# Mutating a minibinder against a Stenotrophomonas fimbrial protein

Target, the Stenotrophomonas fimbrial protein: MELIHMNKTLIALSAALSLGLAASANAADANIEFKGVINDATCSISVGTGTDTTVNLRTITANNANGTNESTRSTNFQLKLGAIGSTCPTSGVEITFLPAAHKGGKLTNTAVDGAENALLAITHNGKVLNLETDTLDDAGDNSGKYTIDLTARYEKDGADIEAGDFSAVLPIVVAYN

Starting binder, 66 residues: SAEFQERVRELLRDHPNYNIAVLVIASPDALDGEERERLRREAEEAMEENRERIRELRRERERRRR

Folding the sequences together gives this model.
Amino acid sequence: MELIHMNKTLIALSAALSLGLAASANAADANIEFKGVINDATCSISVGTGTDTTVNLRTITANNANGTNESTRSTNFQLKLGAIGSTCPTSGVEITFLPAAHKGGKLTNTAVDGAENALLAITHNGKVLNLETDTLDDAGDNSGKYTIDLTARYEKDGADIEAGDFSAVLPIVVAYN
Amino acid sequence: SAEFQERVRELLRDHPNYNIAVLVIASPDALDGEERERLRREAEEAMEENRERIRELRRERERRRR
């Protein structure tokens, strides 16, 4: 038994895992986190859960997308302001949504050959937001950090959701009072 | 991922008078290079479609600051 022979086997296995990891790396880049910076930005804008800075939606399956249990088709996440680097103004915040592909105030699936009949609802304090009309306000706690608890939830668009990939973008405007 | 993020940052630079972020929402298997570019275009279209709403938000903020 030689470490050299095991190393050769591990190298070949690592090469195979690298190919699989490359495909997974493309999928990992699809987390619902993106930080946009505009010239007037004074602080970070990020998404995550707890101390993590990434959020992964659940994969759509018949078991999790079409059942009556909301928790199996929901992903909790936080919109965080000032969590990374410089803190934000303490004056309070108003968040306005600019939905791209949408229906009935919810996001539609833009993945090519993805899940059919799937909408993504965003909820705040248990209420489904109408992304076309609603805003969120948070007075803050004078720390310069804001944490807004949200849920992303798959919902049917008139029929059972067919399994598949999901993608959407949601630009937001963040205004400090 | 870095290339996609940079393209979205370029889009956000065209709106220098307010803070904007783009939340990219996707299942793990959803994105490749073409899909990322399509999502970038959709974000640009959403921001353009909401141009007047963004302007109104700015006017309201200006009034509140006075």

The binder has two helices with a single strand between them. In the starting model, that strand pairs backbone to backbone with target A168, L170, I172 and V174, and its side chains rest on hydrophobic residues such as target I45, L57 and L120. The second helix lies across target L98, T110 and P171.

Every structure and binding outcome here comes from computation, not experiment. Each mutant is built on and compared with the template, meaning the best design so far. Residues belong to the binder unless labelled as the target's.

## S27->D + N50->A

S27, in the loop after the strand, hydrogen bonds to the backbone of target F166. N50, in the second helix, rests on target L98.

Once both mutations are made, the predicted interaction is greatly strengthened, and this mutant becomes the template. D27 keeps the bonds to target F166 and leans on target D165 despite their like charges, while A50 only grazes target L98. The binder shifts, bringing R7, L11 and H15 onto target T133, A175 and N177. This repositioning may explain the gain, but neither mutation can be credited alone.

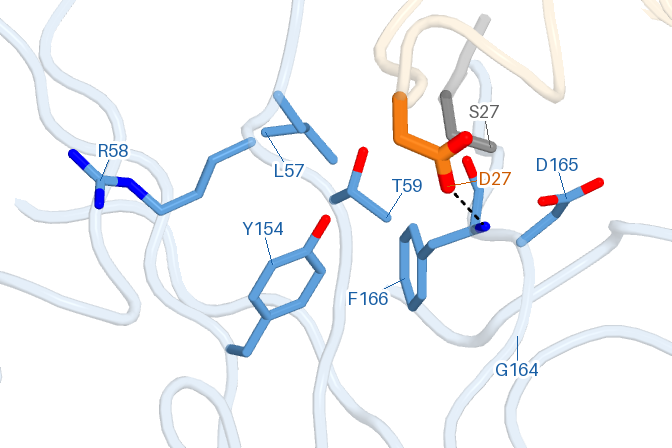
S27->D near target L57, D165 and F166, with the old side chain gray, the new one orange and target residues blue. Dashes in these pictures mark polar contacts in a single prediction; the discussion ignores those that don't recur across predictions.

## R55->E

R55, in the second helix, has no lasting contact with the target.

With R55->E in place, the binder is predicted to outperform the template, so the mutation is carried forward. E55 makes no steady contact either, but the pose moves again. N19 reaches target I45, L57 meets target V173 and R61 forms a salt bridge with target E94, while F4, R7 and L11 lose contacts. The effect looks indirect, perhaps through the charge balance of this arginine-rich helix.

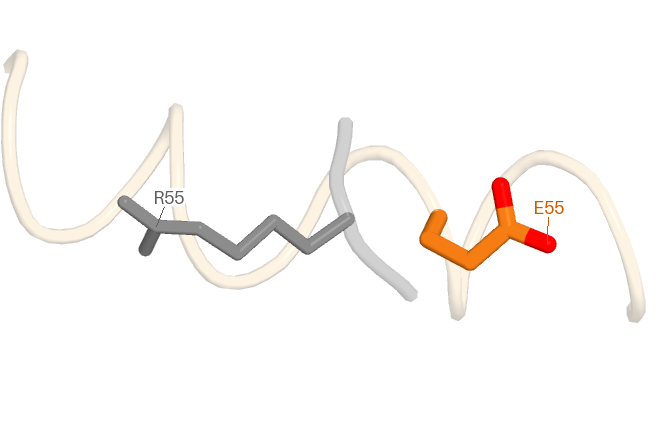
R55->E, with the old binder laid onto the new pose and no target residue near enough to draw.

## N19->D

N19, early in the strand, pairs with the backbone of target V174. It also touches target I45 and hydrogen bonds to target T42 and the backbone of target C43.

The sequence containing N19->D is predicted to bind about as tightly as the template, which stays. D19 keeps the strand pairing and trades the other contacts for packing and a hydrogen bond with target Y176. A polar side chain of the same size apparently finds an equivalent arrangement.

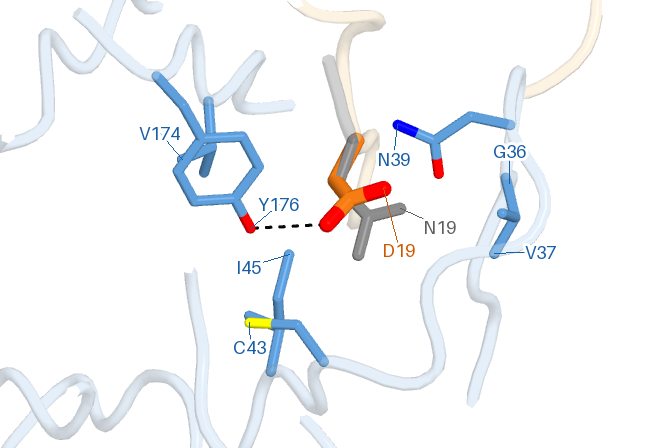
N19->D among target C43, I45, V174 and Y176.

## P28->D

P28, in the loop after the strand, only brushes target L57 and T59.

The computed effect of P28->D on binding is negligible, and the template is unchanged. D28 stays at the fringe, just reaching target N56 and L57, so there is probably little to gain or lose.

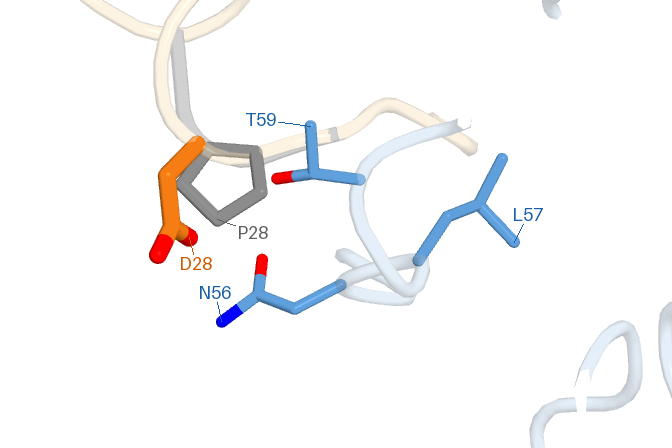
P28->D beside target N56, L57 and T59.

## L12->K + A46->I

L12, in the first helix, lies against target N39. A46, in the second, sits on target P171.

Once this pair is introduced, the modelled interaction is undermined, and both mutations are dropped. K12 merely skims target V37, I38, D40 and T42, while I46 still rests on target P171. L23 gains hydrophobic contacts, but Y18 leaves target V173 and D27 stops packing on target D165. Either the lost leucine packing or the extra bulk at 46 could be responsible.

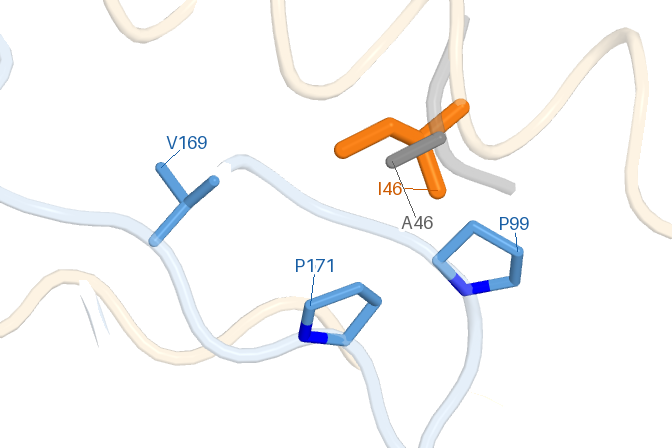
A46->I near target P99, V169 and P171.

## L31->D + A46->V

L31, in the loop before the second helix, lightly touches target T54 and N56. A46 sits on target P171.

With these mutations in place, the binder is predicted to fall far short of the template, and they are discarded. D31 has no steady partner, V46 touches target A100 and P171, and the pose shifts, with Y18 again leaving target V173. Beta-branched residues such as valine suit helices less well than alanine, but replacing a leucine with a charge could equally unsettle the loop.

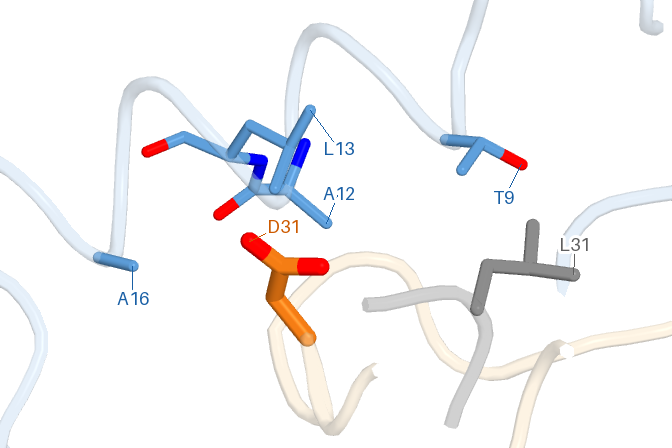
L31->D, with the old binder laid onto the new pose, near target T9, A12, L13 and A16.

## R51->M

R51, in the second helix, holds no steady contact with the target.

The sequence containing R51->M is predicted to bind more tightly and becomes the template. M51 also stays off the target, yet the first helix gains contacts, with F4 on target F34 and both Q5 and V8 on target V37. Removing another positive charge may help the helices settle, though the contacts do not show how.

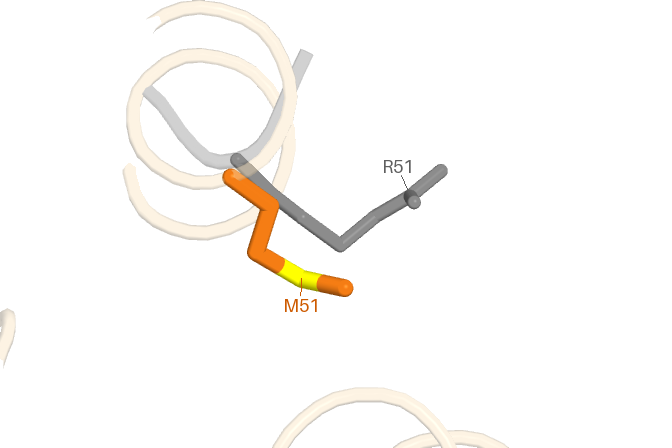
R51->M, with no target residue close enough to be drawn.

## A26->Q

A26 ends the strand, pairing with the backbone of target V55 and L57 and touching target S167.

In the prediction, A26->Q has essentially no effect on binding, so the template stays. Q26 keeps both backbone links, lies against target T54 and hydrogen bonds to target N56. Elsewhere, R38 and I54 lose packing on target T110 and V173, which may offset the gains.

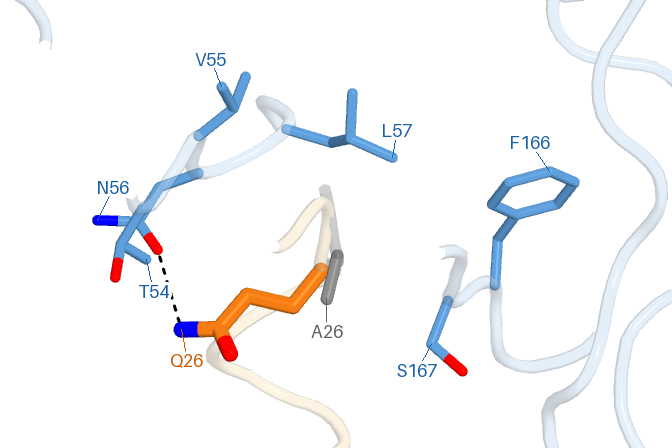
A26->Q among target T54, V55, N56, L57 and S167.

## A21->L + A46->I

A21, in the strand, pairs with target I172 and nestles against it and target I45. A46 still sits on target P171.

Once both are replaced, the predicted interaction is severely undermined, and the mutant is set aside. L21 keeps the same partners and I46 spreads over target A100, V169 and P171. However, the binder shifts, parting F4 from target F34, N19 from target I45 and V22 from target T53. Crowding is plausible at either site. Every mutant with a larger residue at 46 has lost ground, though always alongside another mutation.

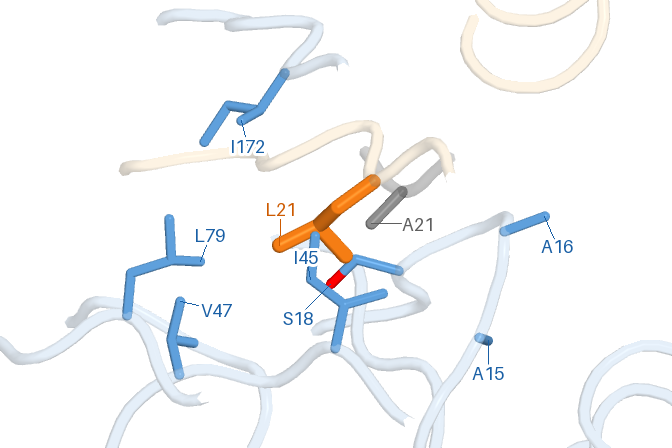
A21->L near target I45, V47, L79 and I172.

## N19->Y

In the current template, N19 hydrogen bonds to the backbone of target I38 and C43, touches target I45 and pairs with target V174.

With N19->Y in place, the binder underperforms the template in the model and is not kept. Y19 retains the strand pairing and lies on target Y176, but loses the other contacts, and I20 comes off target V173. Unlike aspartate, the ring seems too large for this spot and supplies no replacement hydrogen bond.

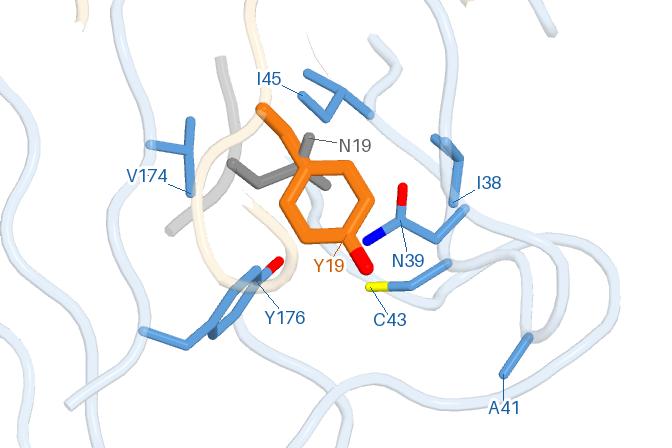
N19->Y among target I38, C43, I45, V174 and Y176.

## D27->L + R65->N

D27 pairs with the backbone of target F166 and sits close to the like charge of target D165. R65, near the binder's end, grazes target N177.

The sequence containing both mutations is expected to bind about as tightly as before, leaving the template in place. L27 keeps the backbone bond and contacts target L57, D165 and F166, while N65 has no steady partner. F4 loses target F34 and R38 loses target T110. Position 27 apparently need not be acidic, although the two mutations could mask each other.

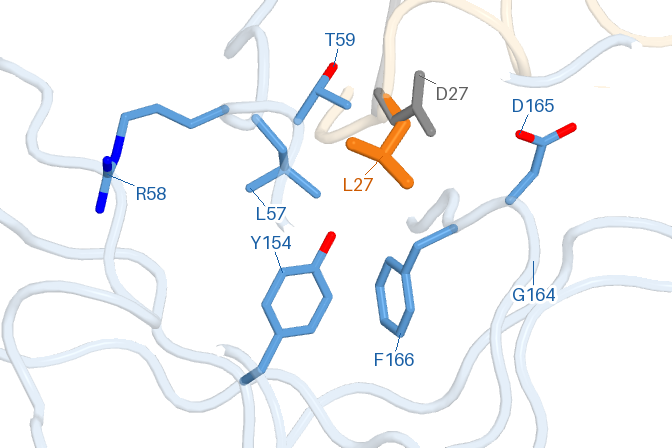
D27->L beside target L57, D165 and F166.

## E42->H + E49->I

Both positions are in the second helix. E42 hydrogen bonds to target T110 and lies across it and target V169, whereas E49 has no regular partner.

The pair has little computed effect on binding and is not adopted. H42 keeps the packing without the hydrogen bond, and I49 reaches target L98. R38 gives up target T110 and S167 for target V112. The new packing may compensate for the lost polar contacts.

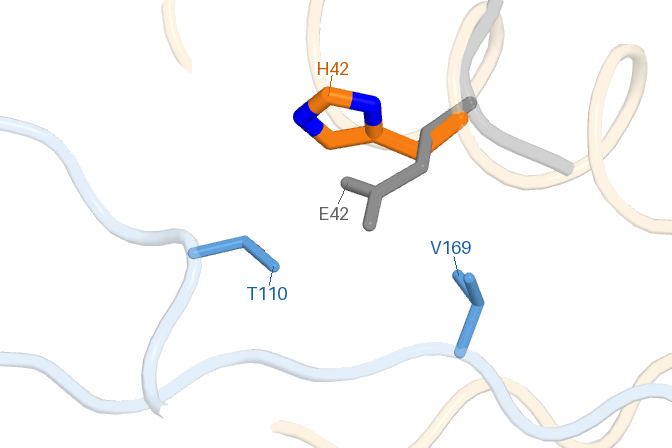
E42->H next to target T110 and V169.

## I20->T

I20, in the strand, rests on target V173.

Once I20->T is made, the modelled interaction is weakened, and isoleucine is retained. T20 hydrogen bonds to the backbone of target I172 but no longer covers target V173. R40 gains a salt bridge with target E33, while the first helix loses contacts with target F34 and V37. The larger hydrophobic side chain may help seat that helix against the target.

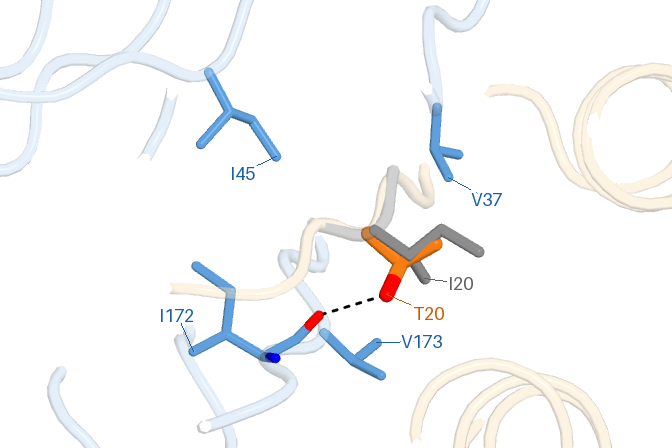
I20->T near target V37, I45, I172 and V173.

## E42->P

E42, within the second helix, packs against target T110 and V169 and hydrogen bonds to the former.

With E42->P in place, the binder is predicted to underperform the template, which stays. P42 makes no steady contact, and R38 loses target T110 and S167. The histidine mutant loses those R38 contacts too without a net cost, so the likelier causes are the missing packing at 42 and proline's tendency to break helices.

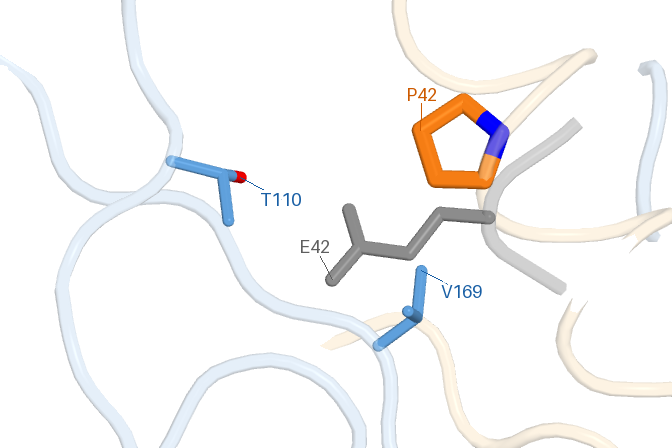
E42->P next to target T110 and V169.

## A21->V

A21 fits against target I45 and I172, pairing with the backbone of the latter.

The sequence containing A21->V binds with much the same predicted tightness, so alanine stays. V21 keeps those contacts and adds target T53, while I20 and V22 lose some of theirs. There seems to be room for modest growth but no net reward. This does not settle whether leucine is to blame in the earlier double mutant.

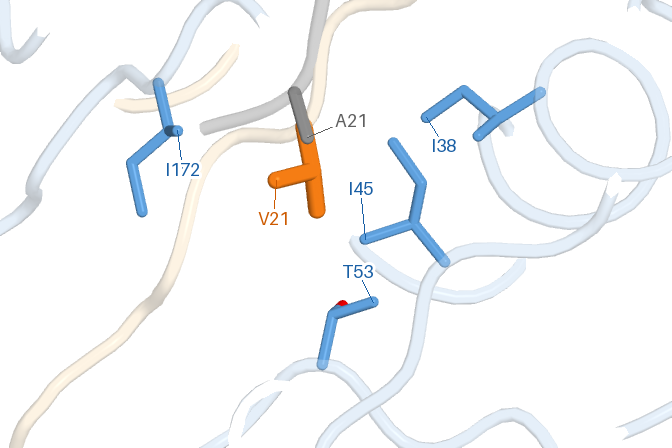
A21->V among target I38, I45, T53 and I172.

## N19->F

N19 bonds to the backbone of target I38, C43 and V174 and touches target I45.

N19->F is predicted to be strongly unfavorable for binding and is dropped. F19 keeps the pairing with target V174 and leans on target N39 and Y176, but its side chain cannot hydrogen bond. As with tyrosine, I20 leaves target V173. Together, the variants suggest that this position needs a compact polar residue.

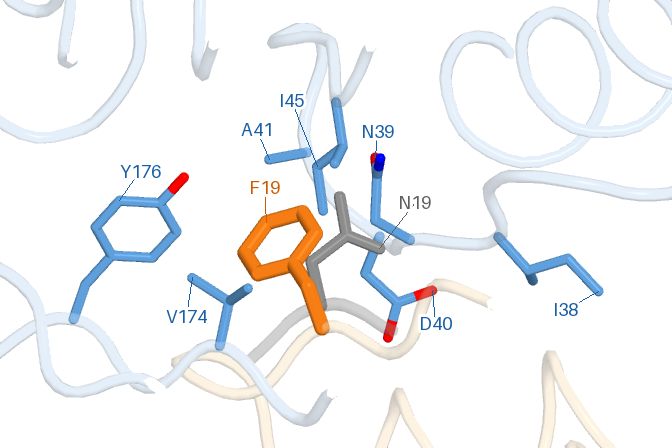
N19->F among target I38, N39, I45, V174 and Y176.

## The best design and what the target wants

The best design carries S27->D + N50->A + R51->M + R55->E. Its predicted binding is far better than that of the starting binder, and its interface is modelled with confidence.

Final sequence: SAEFQERVRELLRDHPNYNIAVLVIADPDALDGEERERLRREAEEAMEEAMERIEELRRERERRRR

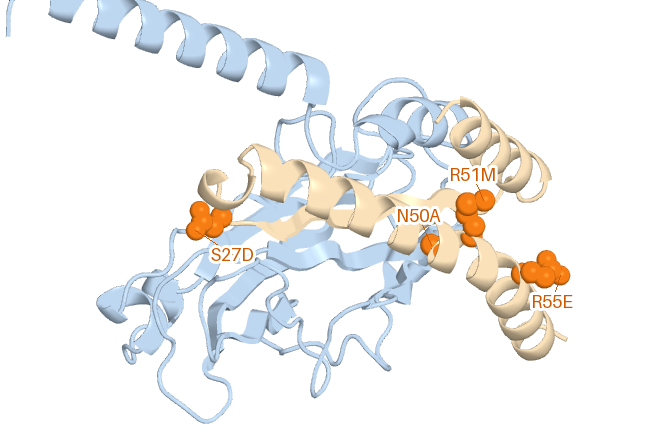
The whole final complex, with the target pale blue, the binder pale orange and side chains that differ from the start as orange spheres.

The predictions favor a binder strand paired on both edges, with target F166 to Y176 on one side and target T53 to L57 on the other. They prefer a small hydrogen-bonding residue at 19, hydrophobic isoleucine over threonine at 20, and alanine or valine at 21. L23 and I25, never varied, supply hydrophobic packing around target L170. Positions 26 to 28 appear more tolerant, with the backbone bonds at 26 and 27 surviving each change.

The helices complete the modelled interface. F4 and V8 cover target F34 and V37, position 42 needs a helix-compatible side chain that reaches target T110 and V169, and R61 and R64 form salt bridges with target E94. The predictions also favor methionine at 51 and glutamate at 55 over arginine, although neither steadily touches the target. They argue against aromatic rings at 19, threonine at 20 and proline at 42 and, less certainly, against beta-branched residues at 46, where alanine lies on target P171.